# Reading a nanobody interface with a RelE/ParE toxin

The target is a bacterial type II toxin-antitoxin system toxin of the RelE/ParE family.

Target sequence: MIKIIYTKQSLKHLQQIKEFISKNNPQNANNFLLKIKQQIELLVEFPQIGKVNLTMNHENIRDYVVQGYKIIYKINDNNILIIAVYKNTNFDESILSKYK

Starting nanobody, numbered sequentially: QVQLQESGGGLVAAGGSLRLSCAASGNVSSILATGWYRQAPGKERELVASIFSYGRTLYADSVKGRFTISRDNAKNTVYLAMASLKPEDTAVYYCAAYAKRNTNDFYSVNSVRKYWGQGTQVTVSS

The two are predicted to dock like this:
């Protein structure tokens, strides 16, 4: 059975998103994170839903855009690793090379 | 809750065409994705094609160019159009829907639930 695993960085990203949205709309933050979680859960059955990450150009490192956020993940034999979740600015994708 | 009803299976000659239907009822607005699966005798069930609520489609390599998945939102029905059928396409075809659970709790495990149809037999004769 394939599991979803989050890196420490991706968990930090999700917390930052929650905090950002909560400043103005606390109810919207919970609903938004639930939508993100629901889309991530689909990766177990549909690991190729995202497009190959152009920075790494590796078949198993992919981008899935949900609600304006990019979910970067890696397909491994026994898990889907969630590497990052960010809105399309200021994330340095060069760090993805360590997941090759 | 979501209920799924497949139809359109049958016997068809090699090279022929067939269209399967998967009609959804119940809480259809909760559906995030619908997939067609198939299971040949003695084999594990495999994903053939999928369509997502935002319109993207994915296909198994074995059916690309021959099968097309589509959706009619007015009828809450997902179709699998199968062309250039081969004997190796012979299987029971199942639709499955992936629906969000009716929950307000972000921390609950498994916020998405899978529902299966009963299956429809497709037999391709040589």
């Amino acid at each position: 059975m394939i599991k979803i695993i989050y890196t420490k960085q991706s968990l930090k990203h999700l917390q930052q998103i929650k905090e950002f949205i909560s400043k103005n709309n606390p109810q919207n933050a919970n609903n938004f994170l639930l939508k993100i979680k629901q889309q991530i859960e689909l990766l177990v059955e549909f690991p190729q839903i995202g497009k190959v990450n152009l920075t790494m150009n590796h078949e198993n490192i992919r981008d899935y855009v949900v609600q304006g956020y990019k979910i970067i993940y890696k397909i491994n034999d026994n898990n889907i690793l969630i590497i990052a979740v960010y809105k399309n600015t200021n994330f340095d994708e060069s760090i993805l090379s360590k997941y090759k | 809750q979501v209920q799924l009803q497949e139809s359109g299976g049958g016997l068809v000659a090699a090279g022929g065409s067939l269209r399967l239907s998967c009609a959804a009822s119940g809480n259809v607005s909760s559906i995030l994705a619908t997939g067609w699966y198939r299971q040949a005798p003695g084999k594990e069930r495999e994903l053939v094609a999928s369509i997502f609520s935002y319109g993207r489609t994915l296909y198994a390599d074995s059916v690309k160019g021959r099968f097309t998945i589509s959706r009619d939102n007015a009828k809450n029905t997902v179709y699998l159009a199968m062309a250039s059928l081969k004997p190796e396409d012979t299987a029971v075809y199942y639709c499955a829907a992936y629906a969000k659970r009716n929950t307000n709790d972000f921390y609950s495990v498994n916020s998405v639930r899978k529902y299966w149809g009963q299956g429809t037999q497709v037999t391709v004769s040589s």

All structures and binding effects here are computed, not measured.

## The CDR3 loop

Problem: Consider Y to S at binder position 107, where tyrosine hydrogen-bonds to target K18. Does it raise, lower or preserve predicted binding?

Solution: It preserves it. Serine only grazes target K37, so the bond to K18 seems dispensable. The starting design remains the parent, the best design so far.

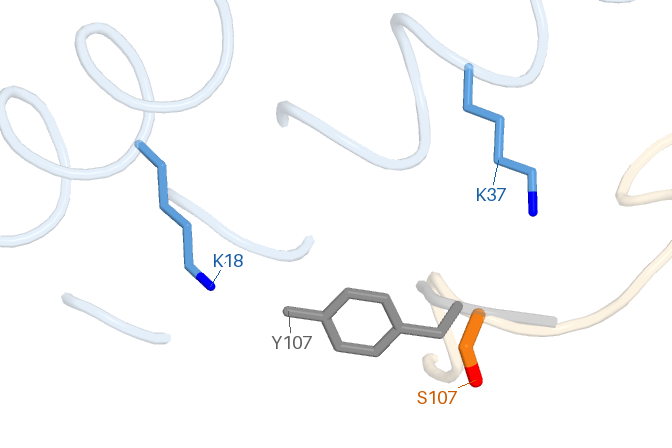
Y to S at position 107 near K18 and K37, with the old side chain gray, the new one orange and target residues blue. Each close-up shows one of several predicted models, with close polar atoms joined by dashes; the discussion ignores those that don't recur across predictions.

Problem: Binder Y98 lies against target L42, E45 and F46 and hydrogen-bonds to E45. How does Y to F at position 98 alter recognition?

Solution: Predicted recognition improves, and this mutant becomes the parent. Phenylalanine keeps the packing without the hydrogen bond. The ring probably supplies what matters beside the greasy L42 and F46, while tyrosine's hydroxyl may fit poorly.

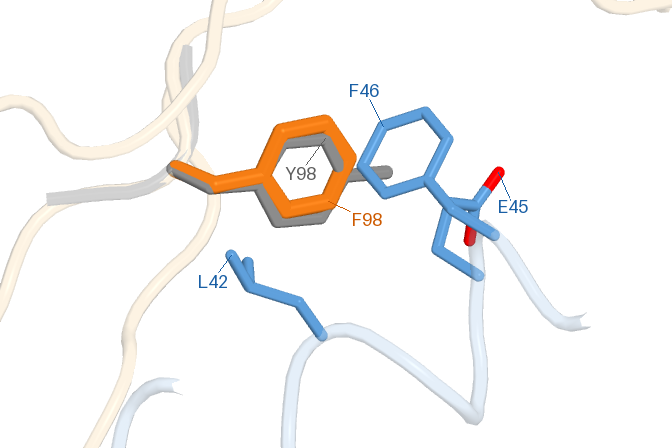
Y to F at position 98, with target L42, E45 and F46.

Problem: Binder R101 just brushes target Q38. Does R to L at position 101 do anything to binding?

Solution: Not really, it is predicted to be neutral, and the parent stays. Leucine is equally distant, so the charge apparently matters little.

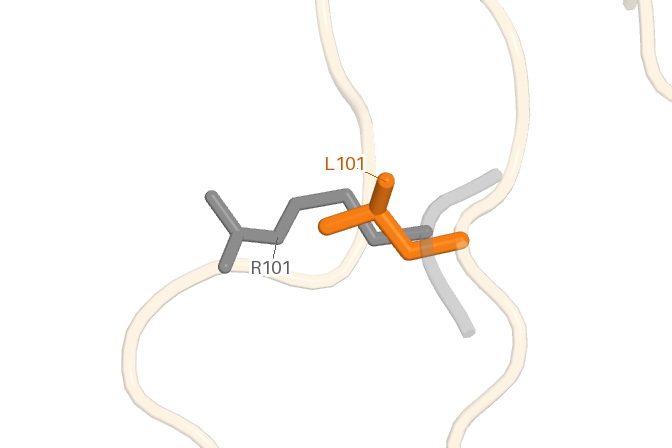
R to L at position 101, with no target residue near enough to draw.

Problem: What does R to K at position 101, again at the fringe of target Q38, do to affinity?

Solution: Nothing meaningful; predicted affinity holds steady and arginine stays. Lysine also just skims Q38, consistent with a peripheral position.

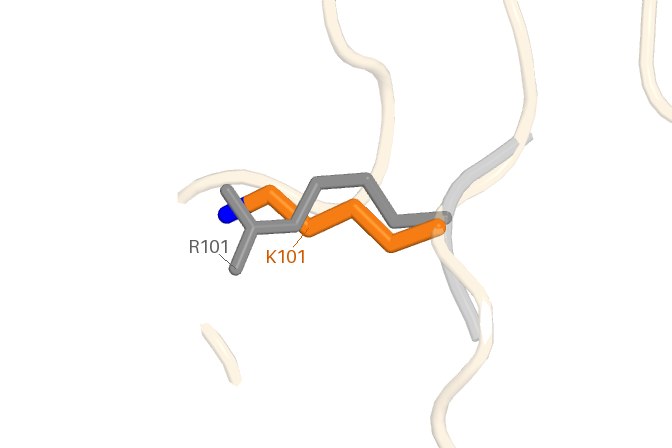
R to K at position 101, with no target residue in drawing range.

Problem: A mutant combines K to Y at position 100, T to Y at position 103 and K to R at position 114. The old residues touch target Q38, touch L34 and salt-bridge to E45, respectively. Is affinity enhanced over the parent?

Solution: No, predicted affinity is diminished, and the swaps are dropped. Each new residue keeps its partner, but binder Y37 loses its packing against target E45, and binder Y54 trades a hydrogen bond with target Y64 for one with Q67. The added bulk may disturb the fit, though no single swap can be blamed.

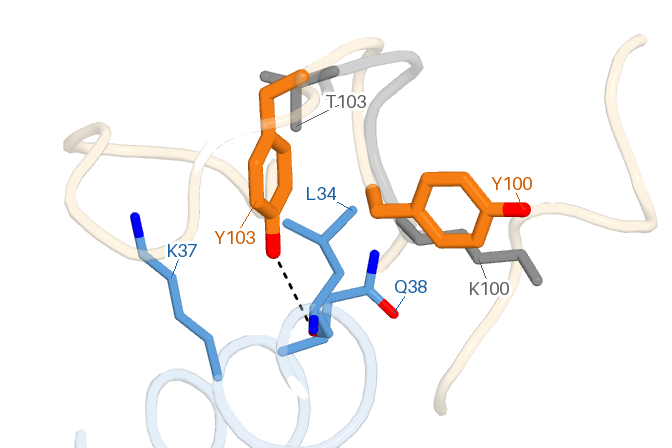
T to Y at position 103 and K to Y at position 100, with target L34, K37 and Q38.

## CDR1 and the target's helix

Problem: Binder L32, in CDR1, lightly touches target Q38, Q39 and L42. Does L to Q at position 32 represent an improvement?

Solution: No, it is a large predicted regression, and leucine stays. Glutamine gains a hydrogen bond to Q39, while binder Y37 loses its packing against target E45. The contacts hardly explain so large a drop; perhaps a nonpolar residue here supports the loop or shields L42.

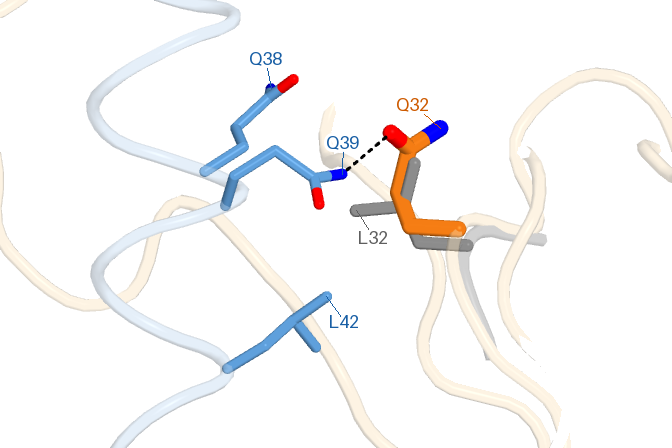
L to Q at position 32, with target Q38, Q39 and L42.

Problem: Consider S to Q at position 111, where the binder hydrogen-bonds to target E41 through both backbone and side chain. Does predicted binding rise, fall or hold?

Solution: It holds, and the parent stays. Glutamine keeps the backbone bond and lies against target L34, K37, Q38 and E41. That packing may offset the lost side-chain bond.

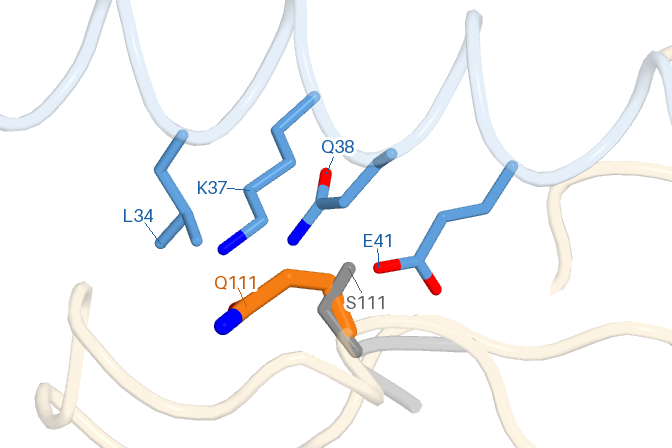
S to Q at position 111, with target L34, K37, Q38 and E41.

Problem: Binder A33 touches target F46, L58 touches I49, and R101 grazes Q38. How do A to P at position 33, L to I at position 58 and R to Y at position 101 together alter recognition?

Solution: Predicted recognition worsens, so none is kept. Proline touches target L42 and F46, but isoleucine only skims F46 and I49, and tyrosine finds no steady partner. Looser packing at I49 or a constrained CDR1 backbone could be responsible.

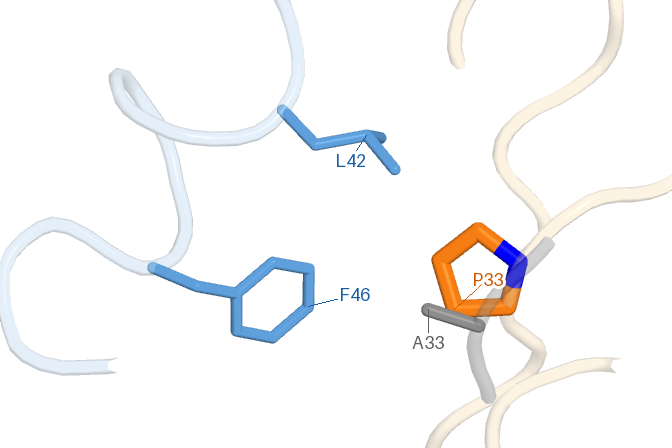
A to P at position 33, with target L42 and F46.

Problem: Binder D105 grazes target L34, the S108 backbone bonds to K37, and S111 bonds to E41. Does combining D to S at position 105, S to D at position 108 and S to T at position 111 do anything to binding?

Solution: Yes, it strengthens predicted binding, giving a new parent. Positions 105 and 108 keep their contacts, while threonine retains serine's bonds and adds packing against target L34, K37 and Q38. Binder Y54 also switches from target Y64 to Q67. Threonine's extra methyl plausibly helps, but the credit belongs to the set.

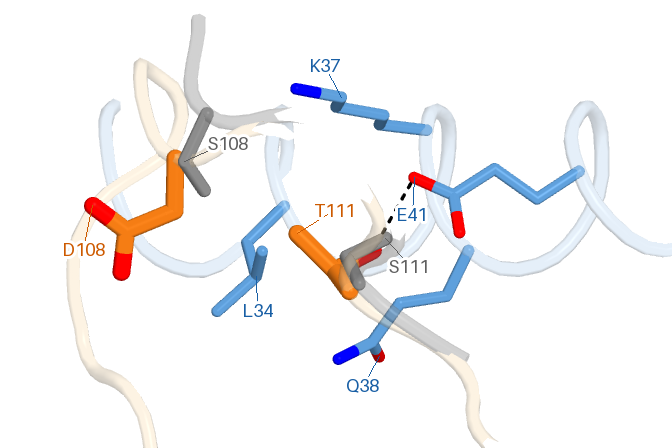
S to T at position 111 and S to D at position 108, with target L34, K37, Q38 and E41.

Problem: Binder L32 skims target Q38, Q39 and L42, A33 touches F46, and T111 bonds to E41. What do L to I at position 32, A to L at position 33 and T to L at position 111 do to affinity?

Solution: They lower predicted affinity sharply and are discarded. I32 meets target L42 and L33 still meets F46, but binder F52 loses its hold on F46. Binder L111 lies along the helix without a side-chain bond to E41. Since glutamine lost that bond harmlessly, crowding near F46 is a plausible, unproven cause.

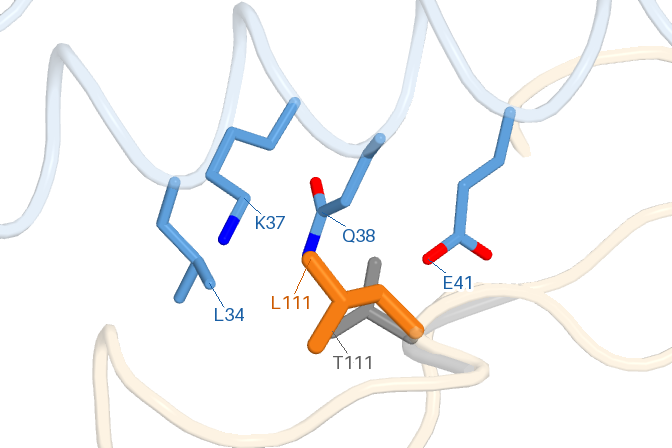
T to L at position 111, with target L34, K37, Q38 and E41.

## CDR2 and the region around target F46

Problem: A mutant carries L to I at position 32, Y to P at position 54 and R to S at position 56. Binder L32 skims target Q38, Q39 and L42, Y54 bonds to Q67, and R56 rests on I49 and bonds to its backbone. Is affinity enhanced?

Solution: No, predicted affinity is comparable, and the parent stays. Isoleucine settles against target Q38 and L42, while proline and serine make no steady contact. Either those CDR2 contacts matter little or isoleucine compensates.

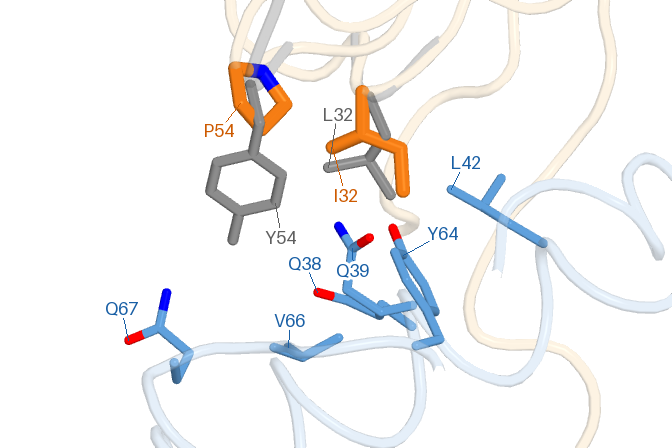
L to I at position 32 and Y to P at position 54, with target Q38, Q39, L42, Y64, V66 and Q67.

Problem: Binder F52 touches target F46 and I49, F98 touches L42, E45 and F46, and K114 pairs with E45. Do F to W at position 52, F to R at position 98 and K to R at position 114 improve binding?

Solution: No, this is a large predicted regression, and the mutant is dropped. It cannot be placed reliably on the target, so its contacts are unknown. Enlarging one ring and replacing the other with a charge may spoil the packing around F46.

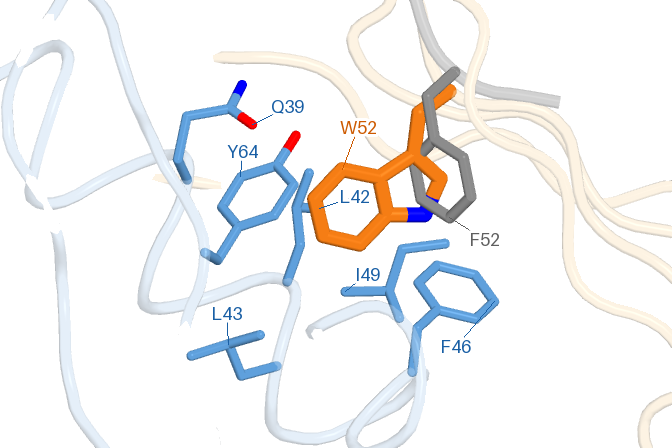
F to W at position 52, with target Q39, L42, L43, F46, I49 and Y64.

Problem: Consider D to Y at position 108, where the binder's backbone bonds to target K37. Does it raise, lower or preserve predicted binding?

Solution: It preserves it, and aspartate stays. The backbone bond survives, suggesting that the side chain and its charge are secondary.

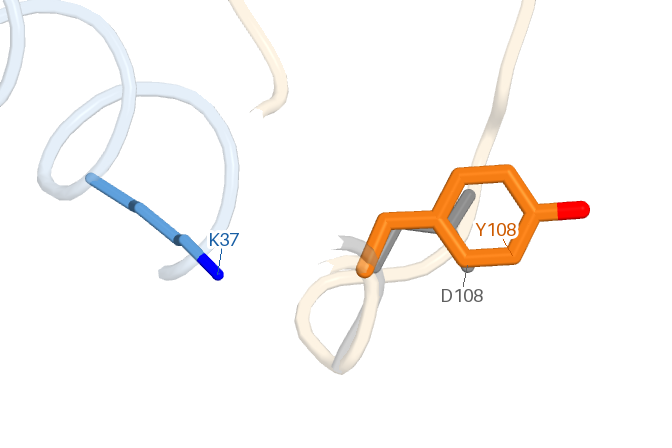
D to Y at position 108, with target K37.

Problem: Binder L58 rests against target I49. How does L to P at position 58 alter recognition?

Solution: Predicted recognition worsens, so leucine stays. Proline makes no steady contact, and binder A33 loses target F46. Leucine's reach probably matters, and proline may also distort the backbone.

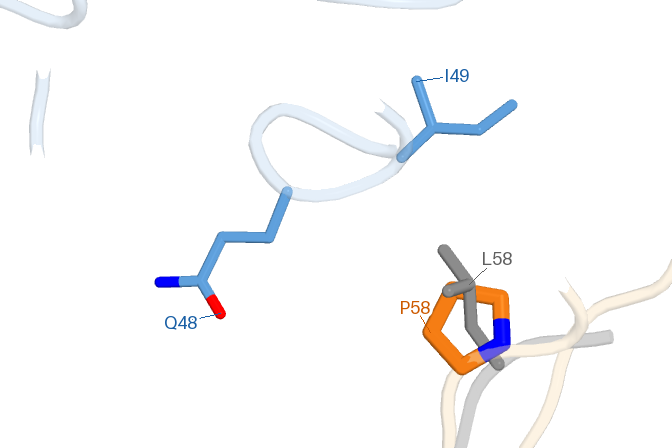
L to P at position 58, with target Q48 and I49.

## CDR3 along the helix

Problem: Binder F98 lies against target L42, E45 and F46. Does F to H at position 98 do anything to binding?

Solution: Not really, it is neutral in the prediction, and phenylalanine stays. Histidine touches L42 and F46 and hydrogen-bonds to E45. Polarity is thus tolerated here, and tyrosine's drawback may have been its length.

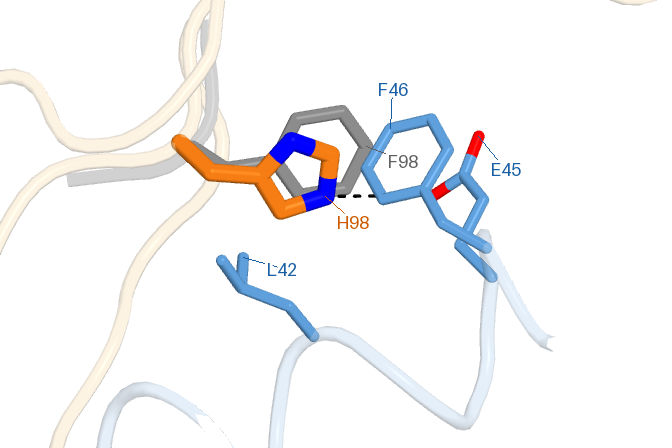
F to H at position 98, with target L42, E45 and F46.

Problem: Binder N104 only brushes target L34. What does N to S at position 104 do to affinity?

Solution: It raises predicted affinity, and this mutant becomes the parent. Serine sits against L34, although binder Y54 loses its bond to target Q67. The smaller side chain probably lets the loop approach more closely.

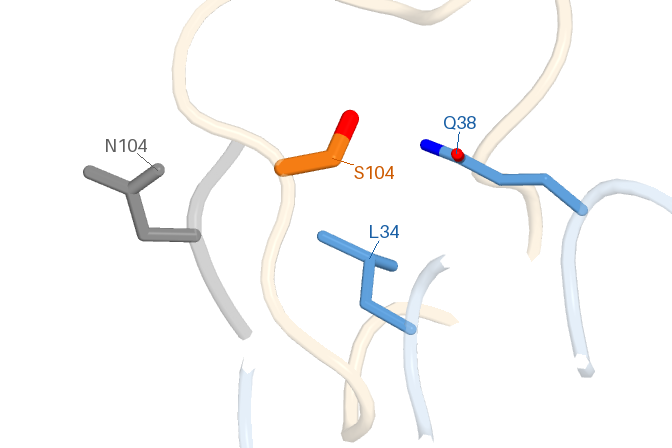
N to S at position 104, with target L34 and Q38.

Problem: Binder K114 forms a salt bridge with target E45. Does K to L at position 114 enhance affinity over the parent?

Solution: No, predicted affinity is greatly diminished, and lysine stays. Leucine has no steady partner and the binder shifts, with A33 losing target L42 and F46, and F106 losing its packing against target K37. The salt bridge probably anchors the orientation.

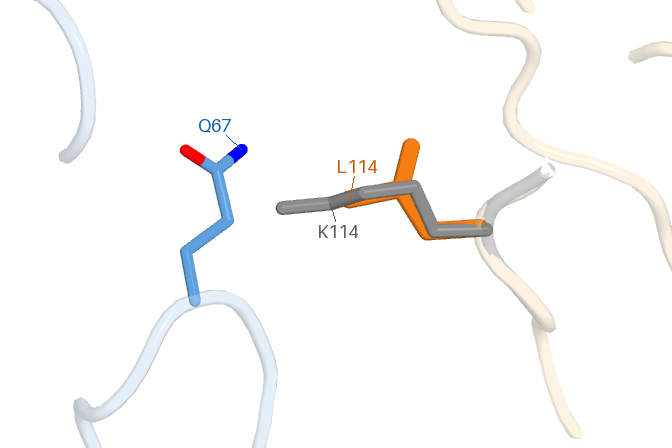
K to L at position 114, with the parent laid onto the mutant's pose and target Q67 drawn.

## What the target asks of a binder

The best design overall carries Y to F at position 98, N to S at 104, D to S at 105, S to D at 108 and S to T at 111. It is predicted to bind far better than the start, with moderate confidence in the interface.

Final sequence: QVQLQESGGGLVAAGGSLRLSCAASGNVSSILATGWYRQAPGKERELVASIFSYGRTLYADSVKGRFTISRDNAKNTVYLAMASLKPEDTAVYYCAAFAKRNTSSFYDVNTVRKYWGQGTQVTVSS

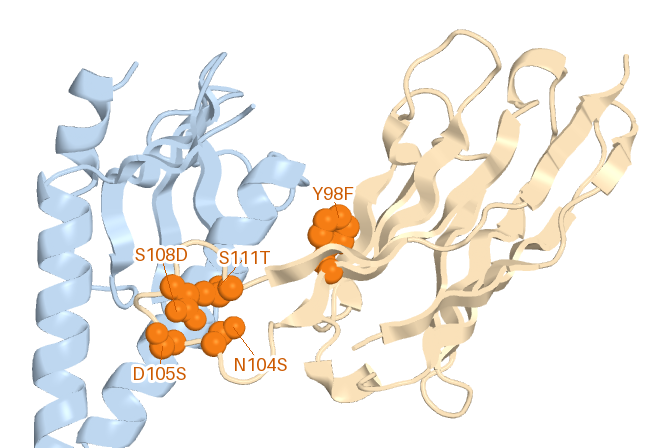
The final complex, with the target pale blue, the binder pale orange and changed side chains as orange spheres.

The predictions favor close, largely nonpolar packing over target L42, F46 and I49: a compact ring at binder position 98, leucine at 58 and a nonpolar residue at 32. Binder A33 and F52 also cover this patch, though neither was swapped alone. Beside it, target E45 is best met by a positive charge at binder position 114.

Along the helix, they favor a small residue at binder position 104 against target L34, and the best design keeps backbone bonds to target K37 and E41, with threonine at 111 adding packing. Binder positions 101, 107 and 108 appear tolerant.

They disfavor losing the salt bridge, glutamine at 32, proline at 58 and, less certainly, extra bulk around target F46. A new hydrogen bond alone is no promise of better predicted binding.